# Side-chain swaps in a minibinder against a phage head closure protein

The target was a phage head closure protein from *Viridibacillus*.

Target sequence: MDEFPHEVIIQSLEAVYDDSGGFEEKWVTIDTIDAFVDTPTSDESFKAQQLQTKLDRFMYYEYRDDLTADMRILFGAEVYEFAGDPMDQGGMNEKMRVPLKKVKSNSQDNV

Starting binder sequence: SDEYLDLVVLIGREGDERERRLAVRALRRAIIKGKISEEVLEELRDLALRENPENAEIIERNFKSLFKSYIRMKAQREANQ

Computed backbone of the complex, before any changes:
């Protein structure tokens, strides 16, 4: 229960074709899950900076094998893309972790 | 109902993670669209376990996740009526 206190919406980029022979890619919601979106440790942030990779958060979630590195999540008003492959924590098929990078919103925060 | 049987076979197969991943994703999509009852989902899990008992751990964990998606879908539809 307390292990995954956050609700996140998972999206995949899918091609949508129109009648004119063109297509566009759209983010399609594929699930809503309970997860834990956490801040990297200072060591993890430092290593990502040394590798010139953006790492803003980690997401932990219960084991499943249908999430891939080309996905993103919606967490509240924030959008995070996966910054790498989901990885099985501890190797026992119990808990996954995926690195996240925050993406700038296309909309203004006009609350 | 018989359209999901091929997906169940793929979910239980070891050694082809891409095919299993796509099958789980397809079944979850059907669940979220409300096309699968709880009873049918239980039958599909039981079938997967019978067809590939050596892979029970992988099957159980993926179906546990699928059932959570079902429960969330039901709760959302009840809240929206």
């Amino acid at each position: 229960m307390d292990e995954f206190p956050h609700e996140v919406i998972i999206q995949s980029l899918e091609a949508v074709y129109d009648d004119s022979g063109g297509f566009e890619e759209k983010w399609v919601t594929i699930d809503t899950i309970d997860a834990f979106v956490d801040t990297p440790t200072s060591d993890e942030s430092f290593k990502a900076q040394q590798l010139q990779t953006k790492l803003d958060r980690f997401m932990y979630y219960e084991y499943r094998d249908d999430l891939t590195a080309d996905m993103r999540i919606l967490f509240g008003a924030e959008v995070y893309e996966f910054a790498g492959d989901p990885m099985d924590q501890g190797g026992m098929n119990e808990k996954m972790r995926v690195p996240l990078k925050k993406v700038k919103s296309n909309s203004q925060d006009n609350v | 109902s018989d359209e999901y049987l091929d997906l169940v076979v793929l979910i239980g197969r070891e050694g082809d993670e891409r095919e299993r991943r796509l099958a789980v994703r397809a079944l979850r999509r059907a669940i979220i669209k409300g096309k699968i009852s709880e009873e049918v989902l239980e039958e599909l899990r039981d079938l997967a376990l019978r067809e590939n008992p050596e892979n029970a751990e992988i099957i159980e964990r993926n179906f546990k996740s699928l059932f959570k998606s079902y429960i969330r879908m039901k709760a959302q539809r009840e809240a929206n009526q």

All structures and effects described here were computed, not measured by experiment.

## Candidate 1: E57D

The binder's Glu57, in helix 4, had no assignable contacts because the starting design lacked a reliable pose. Shortening it to aspartate improved predicted affinity. Asp57 hydrogen-bonded to target Asn93, perhaps because the shorter chain placed its carboxylate better. This became the parent sequence, the basis for further swaps.

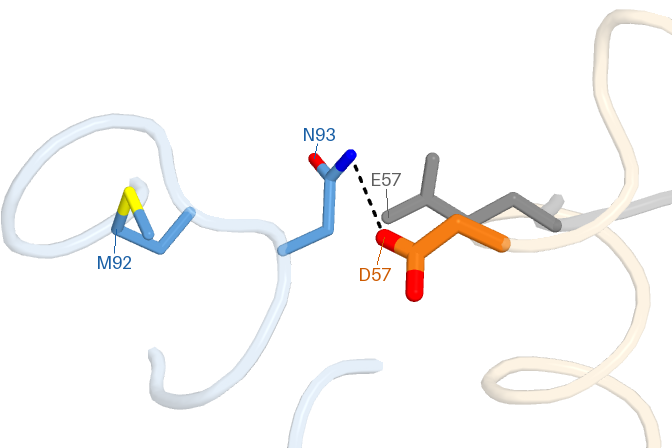
E57D near target Met92 and Asn93, with the old side chain gray, the new one orange and target residues blue. The close-ups each come from a single predicted structure, whose polar contacts are dashed; the text goes by what most predictions agree on, which may be fewer bonds.

## Candidate 2: R61K

Arg61, in helix 4, lay against target Tyr63, Asn93 and Glu94, bonding to the Asn93 backbone and forming a salt bridge with Glu94. In the R61K variant, modelled recognition was better. Lysine kept both polar links and the Tyr63 contact, so its slimmer tip may have fitted these loops more easily. The swap was kept.

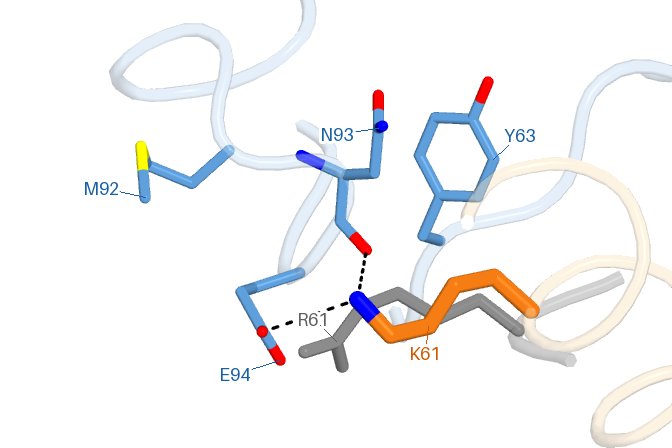
R61K with target Tyr63, Asn93 and Glu94.

## Candidate 3: I58L and K61P

In helix 4, Ile58 grazed target Tyr63, Asp65 and Asn93, while Lys61 held the links just described. Against the parent sequence, this candidate lost on predicted affinity. Leu58 only brushed Asn93, and Pro61 touched Tyr63 and Asn93 without lysine's polar links. Proline lacks charge and strains helices, making it the likelier culprit, though neither swap was tested alone.

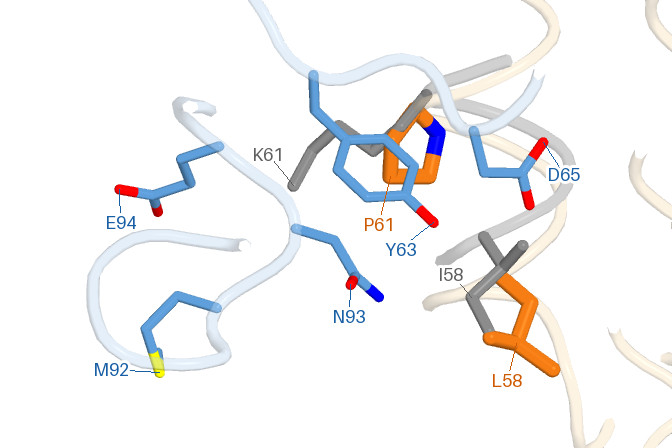
I58L and K61P near target Tyr63, Asn93 and Glu94.

## Candidate 4: R25W

Arg25, in helix 2, hydrogen-bonded to target Thr68 and the Asp66 backbone. Tryptophan sharply weakened predicted affinity, leaving no reliable pose. A bulky, neutral ring probably made a poor substitute for a flexible cation beside this acidic loop.

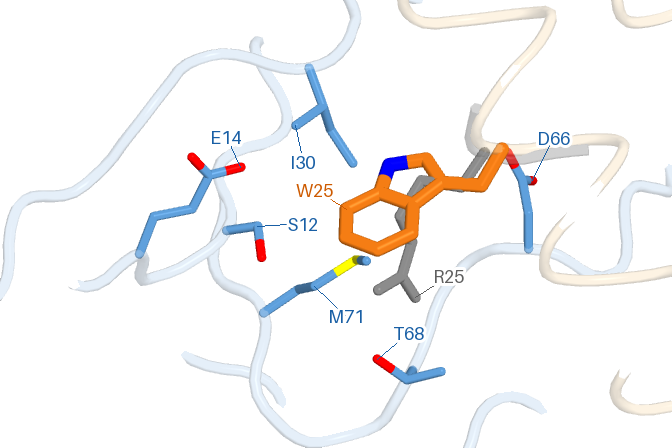
R25W near target Asp66, Thr68 and Met71.

## Candidate 5: R25M and S65Q

Arg25 was swapped again, along with helix 4's Ser65, which skimmed target Tyr63 and Arg64. Modelled recognition was far poorer, and the binder's placement became uncertain. Methionine offered length without charge, a plausible cause, although the larger Gln65 could also have contributed.

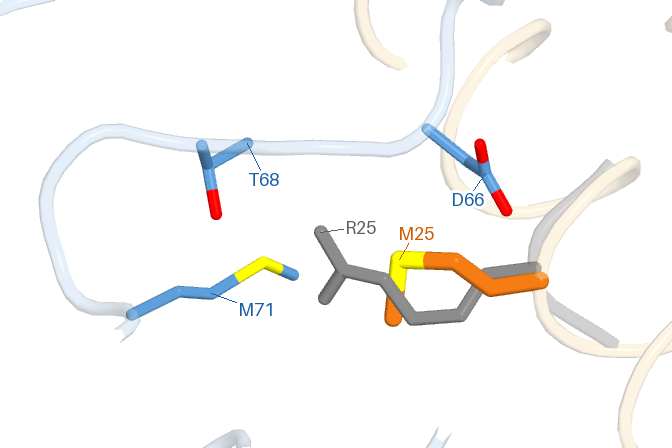
R25M, overlaid on the parent pose, near target Asp66 and Thr68.

## Candidate 6: R28N

Helix 2's Arg28 formed salt bridges with target Asp31 and Asp66 and rested against the like-charged Arg64. The R28N variant lost heavily on predicted affinity and had no dependable pose. Short, neutral asparagine presumably could not span the two carboxylates, a cost outweighing any relief from repulsion.

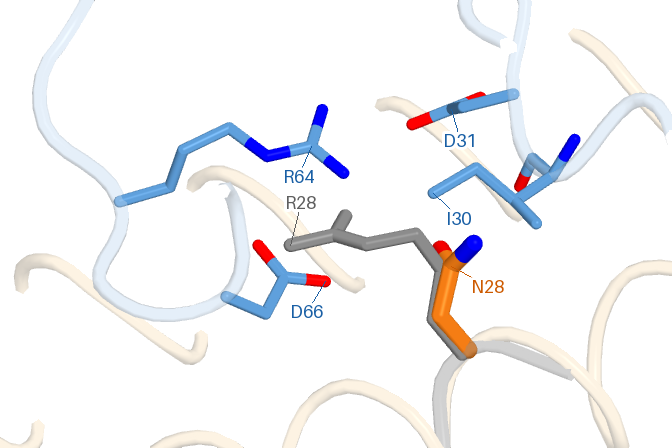
R28N, overlaid on the parent pose, near target Asp31, Arg64 and Asp66.

## Candidate 7: S69T and R72K

In helix 4, Ser69 hydrogen-bonded to target Asp31. Arg72 formed salt bridges with target Glu7 and Asp34, touched Thr32 and bonded to its backbone. Together the swaps improved predicted affinity.

Thr69 kept the hydrogen bond and added packing against Asp31. Lys72 gave up the backbone bond but retained both bridges and touched Thr32 and Ile33, while Lys61 gained a bond to the target's Met92 backbone. A snugger fit along the strand may explain the gain. Both swaps entered the parent sequence.

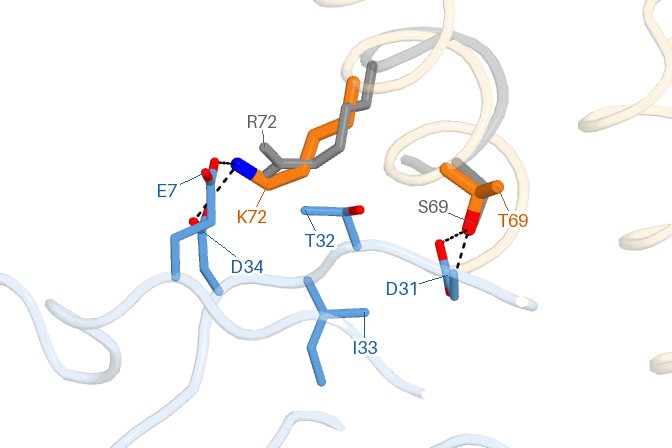
S69T and R72K with target Glu7, Asp31, Thr32, Ile33 and Asp34.

## Candidate 8: A26E and S65G

Helix 2's Ala26 had no persistent target contact, and Ser65 lightly touched target Tyr63 and Arg64. In this variant, computed recognition was much poorer, with no settled pose. The contacts did not explain why. Glycine may have loosened helix 4, or glutamate may have been repelled by the acidic target.

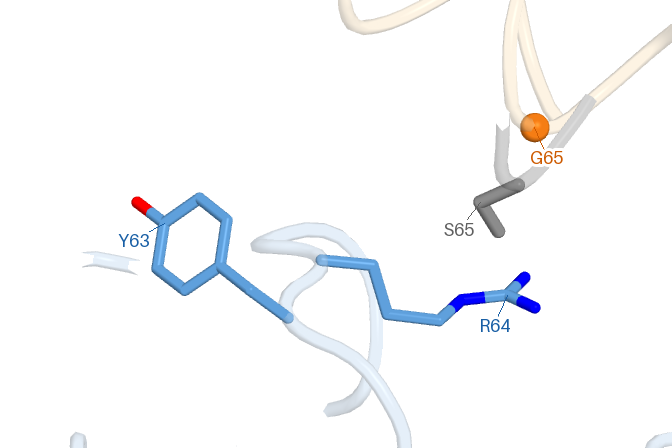
S65G beside target Tyr63 and Arg64.

## Candidate 9: K72Q

Lys72 bridged target Glu7 and Asp34 and lay against Thr32 and Ile33. Against the parent sequence, K72Q lost by a wide margin on predicted affinity and could not be placed reliably. Glutamine can hydrogen-bond but cannot form salt bridges, suggesting that charge mattered here.

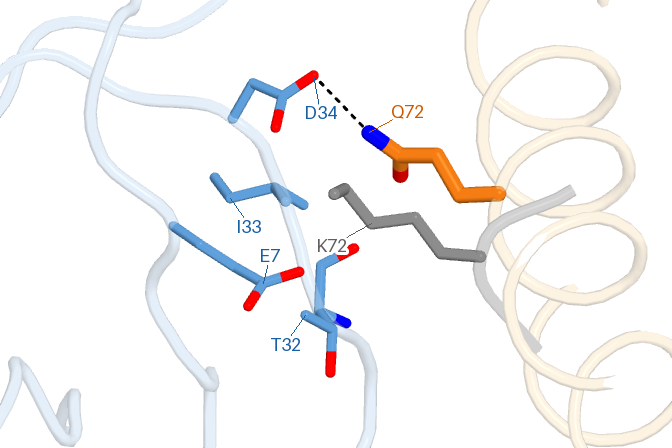
K72Q near target Glu7, Thr32, Ile33 and Asp34.

## Candidate 10: R21Y

Arg21, in helix 2, rested on target Asp65, Asp66 and Thr68. Tyrosine greatly weakened predicted affinity, and no clear pose remained. Although arginine had formed no salt bridge, its charge probably complemented the neighboring aspartates as a neutral ring could not.

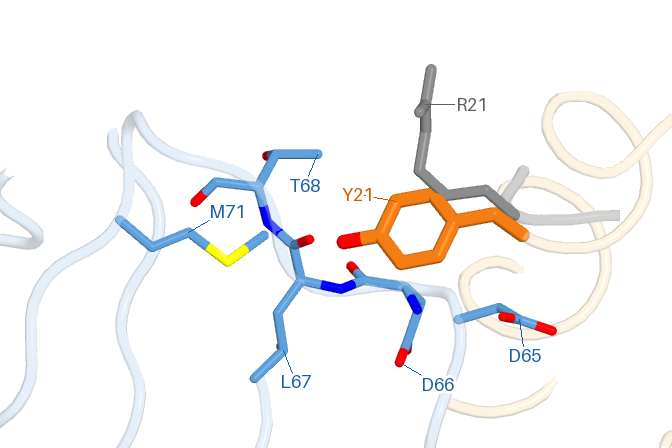
R21Y, overlaid on the parent pose, near target Asp65, Asp66 and Thr68.

## Candidate 11: R25K and K72R

In the parent sequence, Arg25 bonded to the target's Asp66 backbone, and Lys72 bridged target Glu7 and Asp34. With the two exchanged, modelled recognition was essentially intact.

Lys25 merely grazed target Ser12 and Asp66. Arg72 touched Thr32 and bonded to its backbone but formed neither salt bridge, and Lys61 lost its bond to Met92. Retaining positive charge thus seemed to matter more than the exact contacts. The parent sequence stayed unchanged.

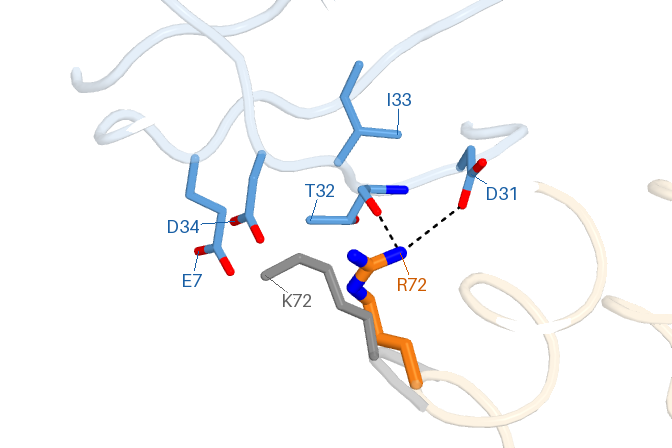
K72R with target Glu7, Thr32 and Asp34.

## Candidate 12: K72E

This swap reversed the charge of Lys72, the partner of target Glu7 and Asp34. The variant lost heavily on predicted affinity and yielded no trustworthy pose. Glutamate would face two carboxylates, so repulsion probably compounded the loss of the salt bridges.

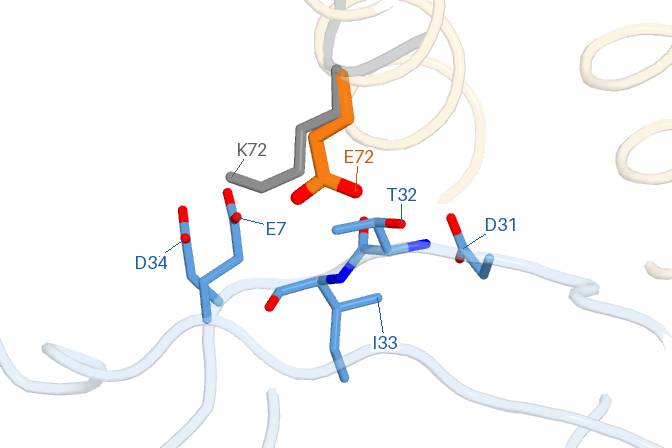
K72E, overlaid on the parent pose, near target Glu7 and Asp34.

## Candidate 13: Q76L

Gln76, farther along helix 4, made no lasting contact with the target. Leucine sharply weakened predicted affinity and left the binder's position unresolved. The contacts offered no explanation.

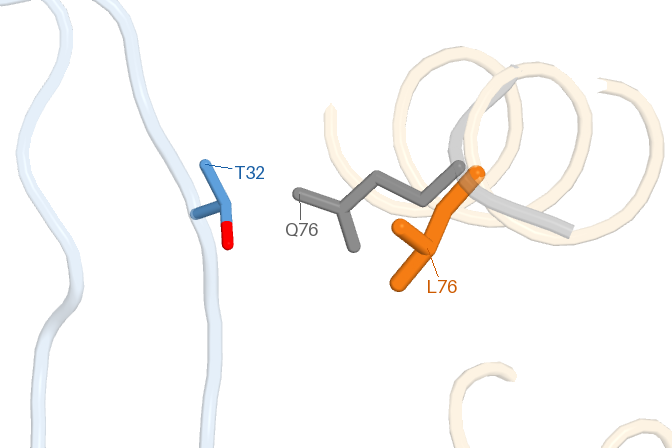
Q76L, overlaid on the parent pose, near target Thr32.

## Candidate 14: N62F

The binder's Asn62, in helix 4, sat against target Asp65 and hydrogen-bonded to both its side chain and backbone. In the N62F variant, modelled recognition was far poorer. A pose survived, with Phe62 against target Tyr63 and Asp65 and a new bond from Arg21 to the Asp65 backbone. These additions apparently could not replace the amide's hydrogen bonds.

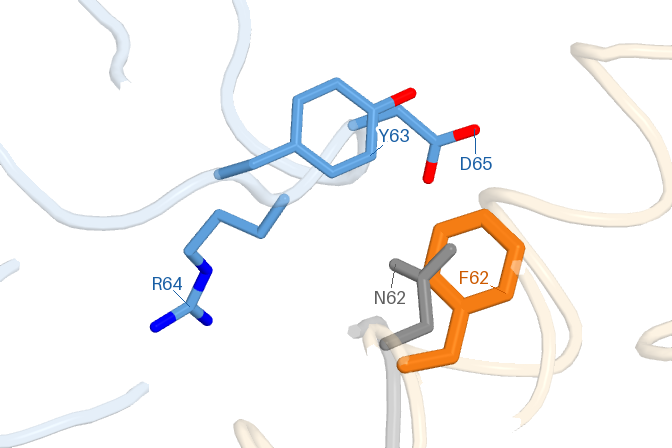
N62F with target Tyr63, Arg64 and Asp65.

## Candidate 15: V24R and R28E

In helix 2, Val24 touched target Asp66, while Arg28 bridged target Asp31 and Asp66. Against the parent sequence, the pair lost badly on predicted affinity, with no reliable pose. Placing glutamate between two aspartates was the likelier cause, consistent with R28N, but Arg24's own effect remained unknown.

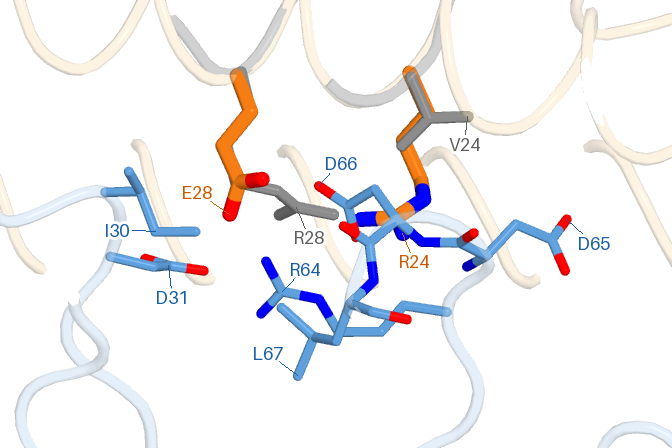
V24R and R28E, overlaid on the parent pose, near target Asp31 and Asp66.

## Candidate 16: V24L and I58R

Val24 lay against target Asp66, and Ile58 had made only glancing contact with target Tyr63, Asp65 and Asn93. These swaps greatly improved predicted affinity. Leu24 reached both Asp65 and Asp66, and Arg58 settled against Tyr63. Longer side chains may have filled out the interface, and the added charge probably suited the acidic surface, but the contributions were not separated. Both swaps were kept.

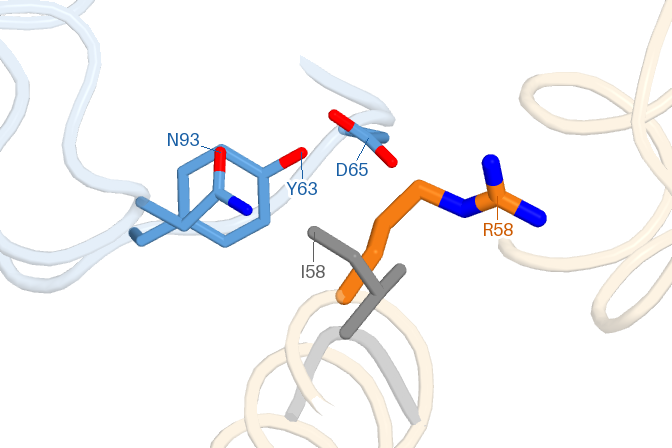
I58R near target Tyr63, Asp65 and Asn93.

## The final design

Candidate 16 was the best overall, combining V24L, E57D, I58R, R61K, S69T and R72K. It had a confidently modelled interface and far better predicted affinity than the starting design.

Final binder sequence: SDEYLDLVVLIGREGDERERRLALRALRRAIIKGKISEEVLEELRDLALRENPENADRIEKNFKSLFKTYIKMKAQREANQ

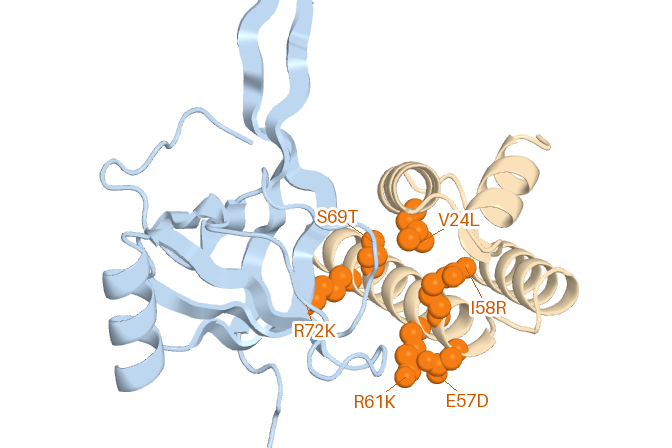
The final complex, with the target pale blue, the binder pale orange and the changed side chains as orange spheres.

## What the predictions favored

The predictions favored positive side chains on helices 2 and 4 facing the target's acidic strands and loops. The clearest cases were Arg28 between target Asp31 and Asp66, Lys72 at Glu7 and Asp34, and Arg21 and Arg25 near Asp66 and Thr68. Exchanging lysine and arginine at 25 and 72 together was tolerated. Further salt bridges, never tested by swaps, joined the binder's Arg20 to target Asp65, Arg29 to Glu14, and Lys64 and Lys68 to Glu62.

Hydrogen-bonding side chains were favored elsewhere: Asn62 at target Asp65, Asp57 at Asn93, and Lys61 at the Met92 and Asn93 backbone. Thr69 at target Asp31, Leu24 over Asp65 and Asp66, and Arg58 against Tyr63 added packing, though each arrived in a paired swap.

The predictions argued against neutral or acidic replacements at binder positions 21, 25, 28 and 72, an aromatic ring at 62, and probably proline at 61. Both pairs that changed Ser65 also fared poorly, as did Q76L, so a residue with few contacts was not necessarily free to vary.